# Antibody variants against a DUF1858 domain-containing protein

Target, a DUF1858 domain-containing protein from Fervidobacteriaceae: MSGNVYINENTSFEKIAEYFPYLIQPLLEKGIKVIVCGDVKWGTIGEEIEKMGLKKEDILKELNEIAQKNGGPVRSLKLDL

Starting Fv, numbered sequentially along its heavy (H:) and light (L:) chains: VH: QVQLQESGPGLVKPSETLSLTCTVSGFSIIENYWHWVRQAPGKGLEWLGVIRGKDKTSYNTPFTSRLTISVDTSKNQFSLKLSSVTAADTAVYYCARSETLPIDHWGQGTLVTVSS VL: EIVLTQSPDFQSVTPKEKVTITCRASQSIFISLHWYQQKPDQSPKLLIKHAFELVSGIPSRFSGSGSGTDFTLTINSLEAEDAATYYCQQSDNYQWTFGQGTKLEIK

Here is the predicted structure of the unmutated complex.
Amino acid sequence: MSGNVYINENTSFEKIAEYFPYLIQPLLEKGIKVIVCGDVKWGTIGEEIEKMGLKKEDILKELNEIAQKNGGPVRSLKLDL
Amino acid sequence: QVQLQESGPGLVKPSETLSLTCTVSGFSIIENYWHWVRQAPGKGLEWLGVIRGKDKTSYNTPFTSRLTISVDTSKNQFSLKLSSVTAADTAVYYCARSETLPIDHWGQGTLVTVSS
Amino acid sequence: EIVLTQSPDFQSVTPKEKVTITCRASQSIFISLHWYQQKPDQSPKLLIKHAFELVSGIPSRFSGSGSGTDFTLTINSLEAEDAATYYCQQSDNYQWTFGQGTKLEIK
Repeated sequence: MSGNVYINENTSFEKIAEYFPYLIQPLLEKGIKVIVCGDVKWGTIGEEIEKMGLKKEDILKELNEIAQKNGGPVRSLKLDL
Repeated sequence: QVQLQESGPGLVKPSETLSLTCTVSGFSIIENYWHWVRQAPGKGLEWLGVIRGKDKTSYNTPFTSRLTISVDTSKNQFSLKLSSVTAADTAVYYCARSETLPIDHWGQGTLVTVSS
Repeated sequence: EIVLTQSPDFQSVTPKEKVTITCRASQSIFISLHWYQQKPDQSPKLLIKHAFELVSGIPSRFSGSGSGTDFTLTINSLEAEDAATYYCQQSDNYQWTFGQGTKLEIK
């Protein structure tokens, strides 16, 4: 019912890779690469959404729904289920 | 093991440019995040800015007009230039590294005094 | 801009006591909060990363907790060598903000 706001327009790709690795694949499906040539992309999710001409509100809402379903921020060890 | 060592003049005149270099050993400068942090005498830590790779920089907002951080890959060094200094810029200056988000390695620090 | 506010600014403590230092963020940073120790005339040292992960080599008497906006560093049984200034730090949008510091002294 209620949910936290885990991702906002100022969230860096470094934070996504570190705490929200489960967003990497969904973002790739939208054409947004978190990791480029083995390195975490420089910049924020909001900057990339604008660059691609997508609606921030819609994308951020979807990312937060995924994050909420996955229990929010994780460490890589916690993803080894 | 990573080691960071600050070098540069300990005394700078007001209105001039403070210039420091950090020499890095144990890692390539083109990897990771490389920070400058300062601490005025008796005060807390103040983050100044970061560089990743050759040209990805982010500066603390009050410093955006005066601060430049750059890399010399051939010497495995990164540098700080702070223009138009005043006595308020007197501090110990640290170079530092973060692999990701936490700053995990620090230089020993160098005192820079801004005085006539 | 995220502001980190530590409490207390200063605390005089007795060895073997439990010490608690807090850090409040002006907006949620989830677990992206790190703790540093700085002894007199030394560089800062990372103690705890990601709110609760003890760094290798740091004594187990140190622990961290919290998420969102409210974070705590705990020293379970203070040793004399723990007299130092402690800083919290976060990063968001490529800003690495520090709290103002908490100085611990031995009585």

All structures and outcomes here were predicted by a model, and experiments might show otherwise.

## 1. L:F52D

The L:F52D variant scored below the starting design, which remained the incumbent. L:Phe52, in CDR-L2, had packed against target Arg75. An aspartate could in principle pair with that arginine, but the model could not place this variant reliably, so its contacts offered no explanation.

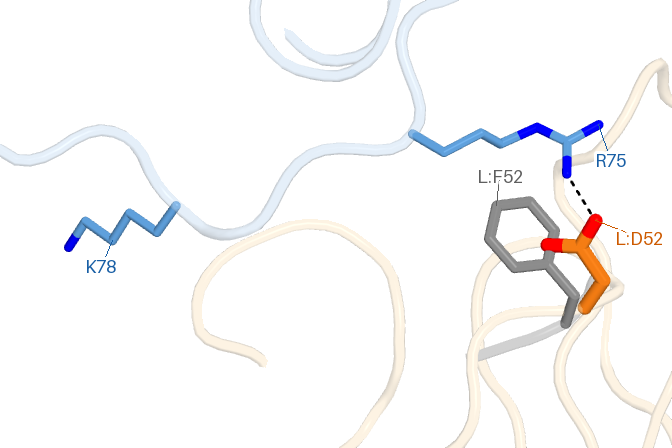
L:F52D beside target Arg75 and Lys78, with the old side chain in gray, the new one in orange and target residues in blue. Only one of the repeated predictions is pictured each time, with dashes for its possible hydrogen bonds; the description keeps to bonds found in a majority of the models.

## 2. L:I31V

L:I31V left the predicted likelihood of binding about the same and was not kept. In CDR-L1, L:Ile31 had rested against target Tyr19 and Pro73. Valine, one carbon smaller, retained only Tyr19, which suggested that reaching the proline mattered little.

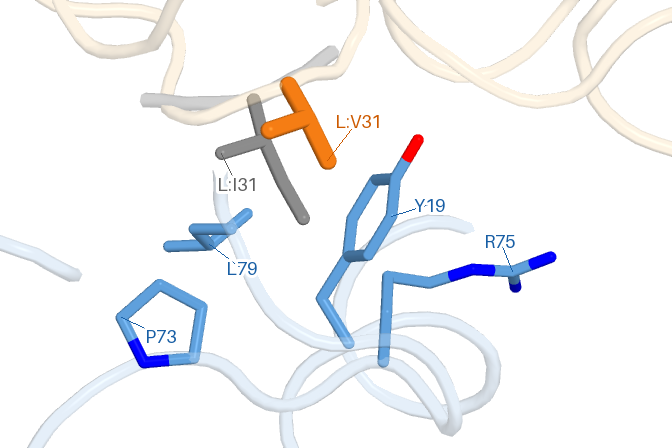
L:I31V with target Tyr19, Pro73, Arg75 and Leu79.

## 3. H:K56V/L:S32F

By the model, H:K56V/L:S32F was less likely to bind than the incumbent, and it was dropped. H:Lys56 in CDR-H2 had lain against target Trp42, and L:Ser32 in CDR-L1 against target Tyr19. The variant gave no dependable complex. Phenylalanine may have been too bulky for the serine's place, but neither substitution was tested alone.

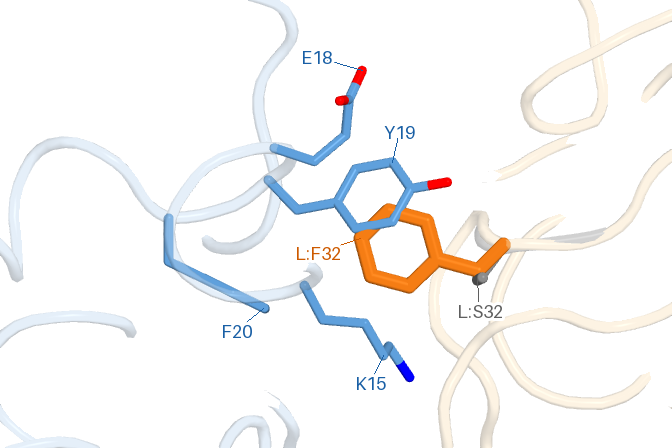
L:S32F, laid onto the incumbent's pose, with target Lys15, Glu18, Tyr19 and Phe20.

## 4. H:V50K

H:V50K scored far below the incumbent and was discarded. H:Val50, in CDR-H2, had made no consistent contact with the target, and the lysine variant's placement was uncertain. No lost contact explained the drop, though a long, charged side chain may have disturbed the packing that supported nearby interface residues.

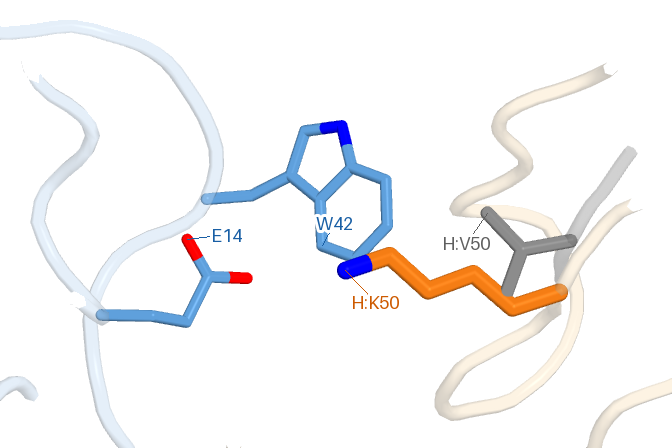
H:V50K near target Glu14 and Trp42.

## 5. H:T57E/L:I31T

The pair H:T57E/L:I31T lowered the predicted likelihood of binding, leaving the incumbent in place. H:Thr57 in CDR-H2 had only grazed target Trp42, while L:Ile31 had packed against target Tyr19 and Pro73. The model settled on no clear binding mode. Either the added charge or a polar threonine facing those rings could have been responsible.

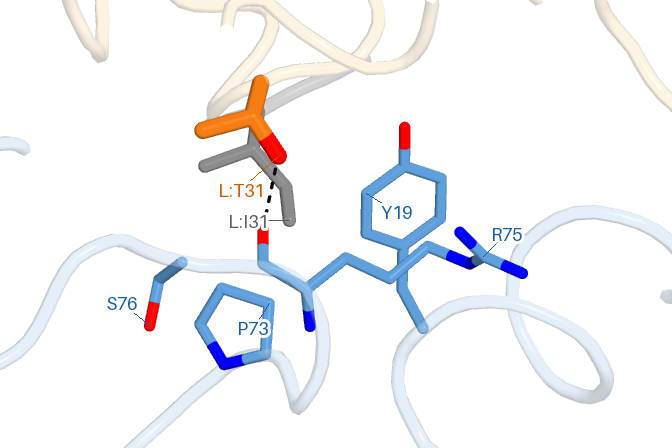
L:I31T with target Tyr19, Pro73, Arg75 and Ser76.

## 6. L:F30L

L:F30L scored far above the starting design and became the incumbent. L:Phe30, in CDR-L1, had contacted target Tyr6 and Pro73. Leucine kept Tyr6 and exchanged Pro73 for Phe20, while L:Asn93 lost contact with target Asn10. A smaller, branched hydrophobic side chain probably fitted these aromatic residues better than a rigid ring did.

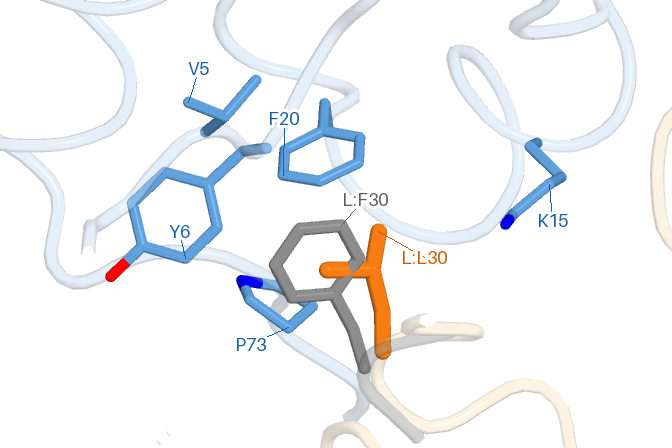
L:F30L among target Val5, Tyr6, Lys15, Phe20 and Pro73.

## 7. L:Y94Q

With L:Y94Q, the Fv was less likely to bind, by the model, so tyrosine stayed. L:Tyr94 in CDR-L3 had packed against target Ser12, Trp42 and Gly43 and hydrogen-bonded to the Gly43 backbone. Glutamine only brushed this patch, and target Glu14 lost both a salt bridge with H:Arg52 and packing from H:Thr100. A flexible amide apparently could not replace a broad ring tipped with a hydroxyl.

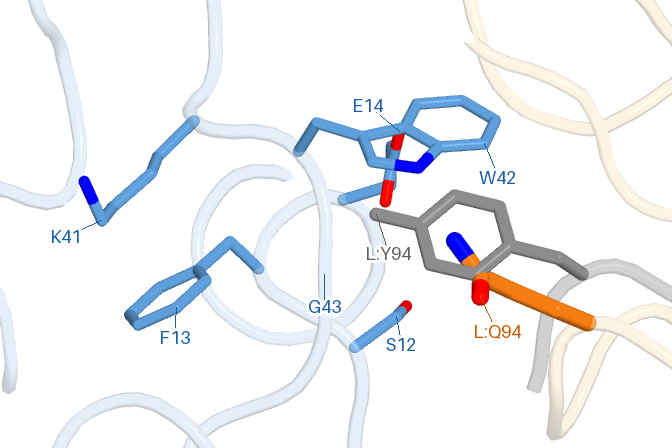
L:Y94Q with target Ser12, Phe13, Glu14, Lys41, Trp42 and Gly43.

## 8. H:E31K/H:K56H

H:E31K/H:K56H scored above the incumbent, and both substitutions were carried forward. H:Glu31 in CDR-H1 had lacked a stable partner, whereas lysine formed a salt bridge with target Asp39. H:His56 packed against target Trp42, as the lysine there had done. Reversing a charge near an acidic residue was a plausible source of the gain, but its effect could not be separated from that of the histidine.

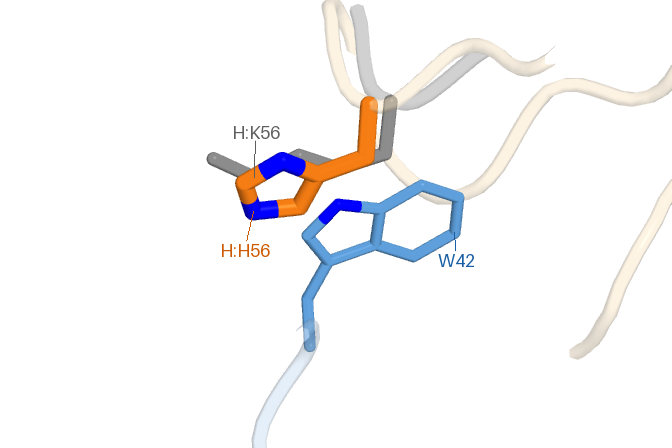
H:K56H beside target Trp42.

## 9. L:N93Q/L:Y94M

The model rated L:N93Q/L:Y94M less likely to bind, and neither CDR-L3 substitution was kept. L:Asn93 touched target Asn10 again in the incumbent, and glutamine preserved that contact. L:Met94 held none of the tyrosine's contacts with target Ser12, Trp42 and Gly43, and H:Thr100 stopped packing against target Glu14. This pointed toward the missing tyrosine, without excluding a cost from L:Gln93.

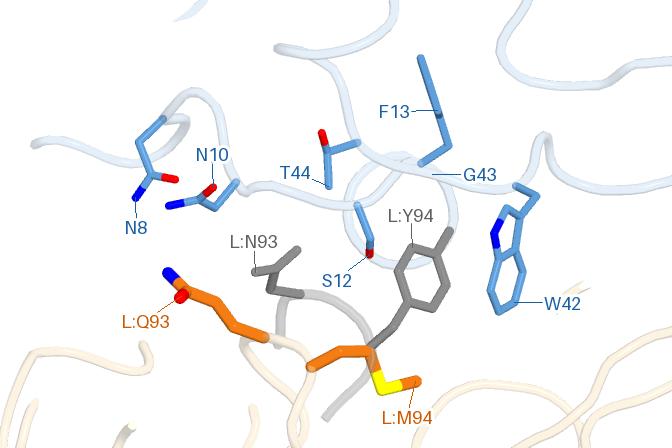
L:N93Q/L:Y94M with target Asn10, Ser12, Trp42, Gly43 and their neighbors.

## 10. L:H50F

L:H50F scored far below the incumbent, which was retained. L:His50 in CDR-L2 had both packed against and hydrogen-bonded to target Glu18, Tyr19 and Arg75. Phenylalanine, which lacks ring nitrogens, kept only the packing with Glu18 and Tyr19. The hydrogen bond from H:Thr100 to target Glu18 also disappeared, as did the contact of L:Ile31 with target Pro73. New contacts from L:Leu30 and L:Ser32 did not compensate, suggesting that this site needed polar partners as well as a ring.

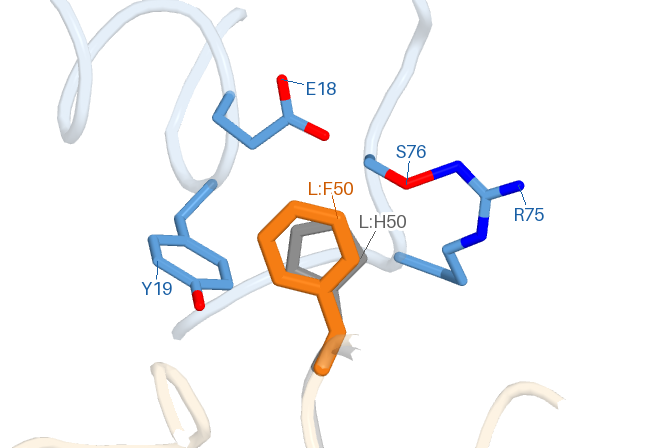
L:H50F with target Glu18, Tyr19, Arg75 and Ser76.

## 11. H:R52Y/L:I31W

Binding was predicted to be less likely with H:R52Y/L:I31W, and the pair was set aside. In CDR-H2, H:Tyr52 kept the arginine's contacts with target Trp42 and the Val40 backbone but lost its salt bridge to Glu14. L:Trp31 added packing against target Val74 and a backbone hydrogen bond to Tyr19. Among other shifts, L:Leu30 left target Tyr6 and L:His50 lost its hydrogen bond to target Glu18. The missing charge, the tryptophan's bulk or both may have outweighed the added packing.

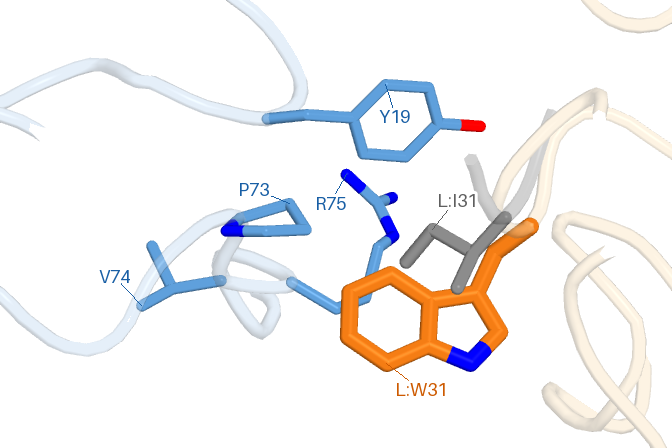
L:I31W with target Tyr19, Pro73, Val74 and Arg75.

## 12. L:L30Y/L:Y94R

L:L30Y/L:Y94R scored below the incumbent and went no further. L:Tyr30 met target Pro73 in place of Tyr6 and Phe20. L:Arg94 still lay against target Trp42 and Gly43 and gained a salt bridge with Glu47, but lost Ser12 and the hydrogen bond to the Gly43 backbone. The new charge pair seemed insufficient to offset what the two positions gave up.

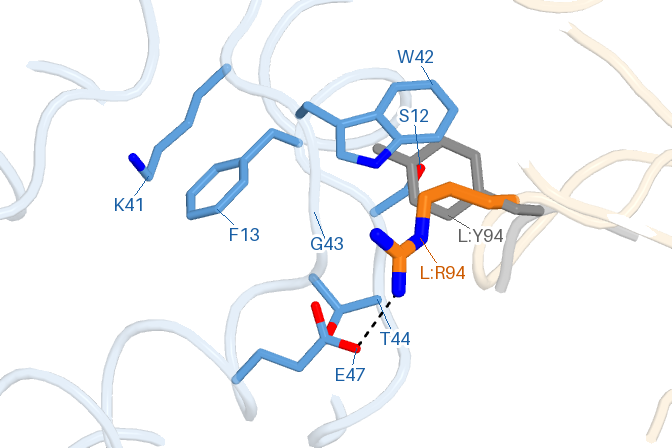
L:Y94R with target Ser12, Trp42, Gly43, Glu47 and nearby residues.

## 13. L:L30V/L:Y94A

L:L30V/L:Y94A made binding less likely, by the model, and the incumbent stood. L:Val30 touched target Tyr6 and Pro73 but not Phe20, and L:Ala94 had no lasting contact. The salt bridge between H:Lys31 and target Asp39 was also lost. Both new side chains may have been too short, although their separate costs were unknown.

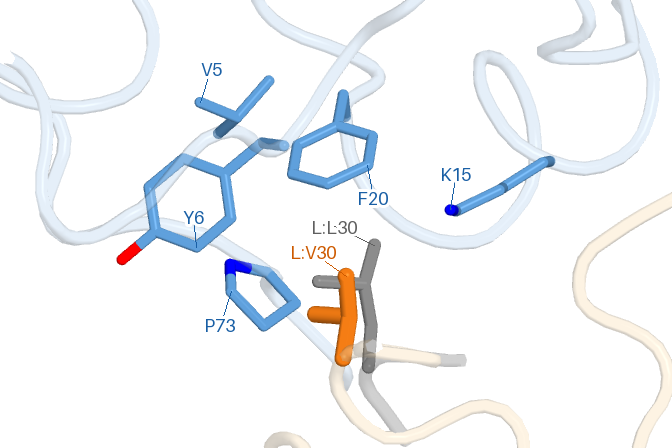
L:L30V among target Val5, Tyr6, Lys15, Phe20 and Pro73.

## 14. L:F52D

On the current incumbent, L:F52D scored about level and was not adopted. Aspartate replaced the phenylalanine's packing against target Arg75 with a salt bridge, while L:Glu53 stopped packing against that arginine. The exchange appeared roughly even. Since the same substitution had scored below the starting design, its effect seemed to depend on the rest of the interface.

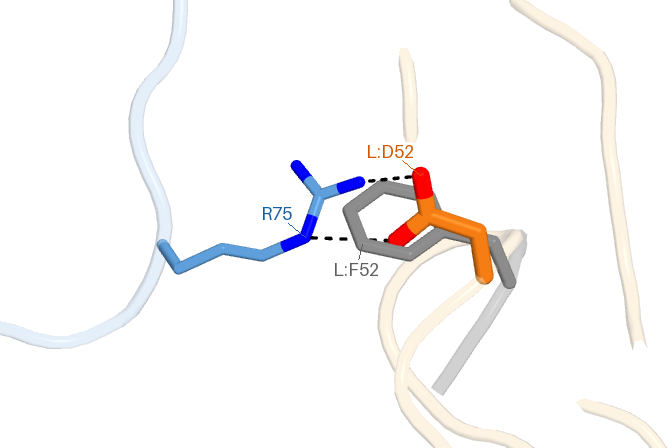
L:F52D beside target Arg75.

## 15. H:T100L/L:F52D

H:T100L/L:F52D scored above the incumbent and replaced it. In CDR-H3, H:Thr100 had packed against target Glu14 and hydrogen-bonded to Glu18. Leucine gave up that bond and packed against Glu14, Glu18 and Val40, while L:Asp52 again paired with target Arg75. Among the surrounding changes, L:Tyr94 gained a hydrogen bond to target Glu14 and H:Leu101 lost contact with it. Because L:F52D alone had been neutral on this incumbent, the gain probably came from leucine covering the valine and the glutamates' nonpolar stems, alone or in concert with the aspartate.

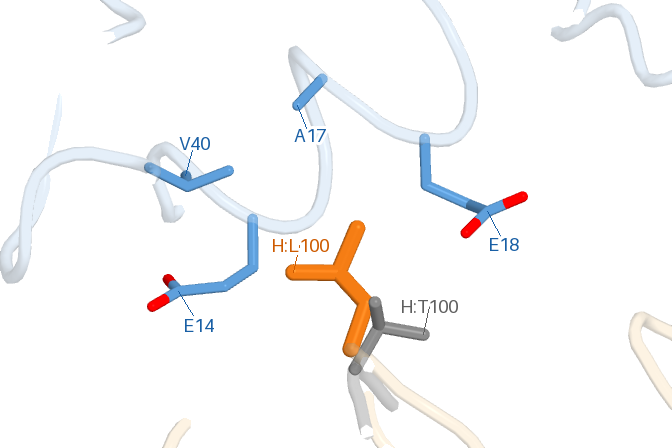
H:T100L with target Glu14, Ala17, Glu18 and Val40.

## The final design

Variant 15 was the best overall. It carried H:E31K/H:K56H/H:T100L/L:F30L/L:F52D, scored far above the starting design and had a confidently predicted interface.

Final sequence: VH: QVQLQESGPGLVKPSETLSLTCTVSGFSIIKNYWHWVRQAPGKGLEWLGVIRGKDHTSYNTPFTSRLTISVDTSKNQFSLKLSSVTAADTAVYYCARSELLPIDHWGQGTLVTVSS VL: EIVLTQSPDFQSVTPKEKVTITCRASQSILISLHWYQQKPDQSPKLLIKHADELVSGIPSRFSGSGSGTDFTLTINSLEAEDAATYYCQQSDNYQWTFGQGTKLEIK

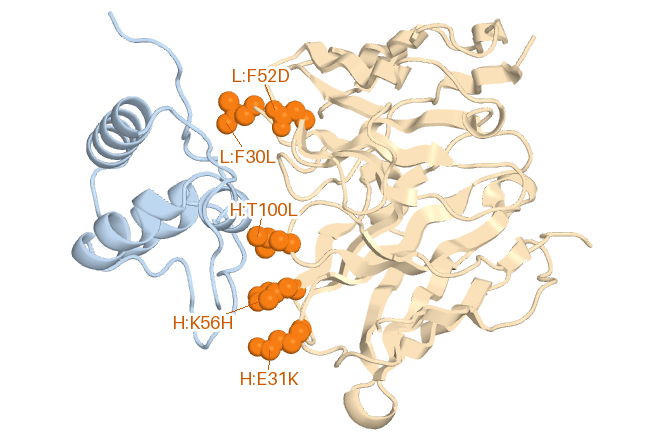
The final complex, with the target in pale blue, the Fv in pale orange and side chains that differ from the start as orange spheres.

## What the predictions favored

Against target Tyr6 and Phe20, the predictions favored a medium-sized aliphatic side chain, L:Leu30, over phenylalanine. Beside it, L:Ile31 or L:Val31 suited target Tyr19. Two rings capable of hydrogen bonding appeared central: L:His50 at target Glu18, Tyr19 and Arg75, and L:Tyr94 at target Ser12, Trp42 and Gly43.

Target Trp42 was surrounded by H:Tyr33, H:Arg52, H:His56 and H:Ser58, while H:Leu100 and H:Leu101 laid hydrophobic surface along the helix bearing target Glu14, Glu18 and Tyr19. Opposite charges completed the interface, with H:Lys31 at target Asp39, L:Asp92 at target Lys15, and L:Asp52 and L:Glu53 at target Arg75. No salt bridge was shown to bring a gain by itself.

The predictions argued most strongly against lysine in place of H:Val50 and a nonpolar ring in place of L:His50. Every variant that replaced L:Tyr94 also scored lower. More tentatively, since they came only in pairs, it appeared best to avoid tyrosine or valine for L:Leu30, polar or bulky replacements for L:Ile31, a large ring for L:Ser32 and removal of the charge on H:Arg52.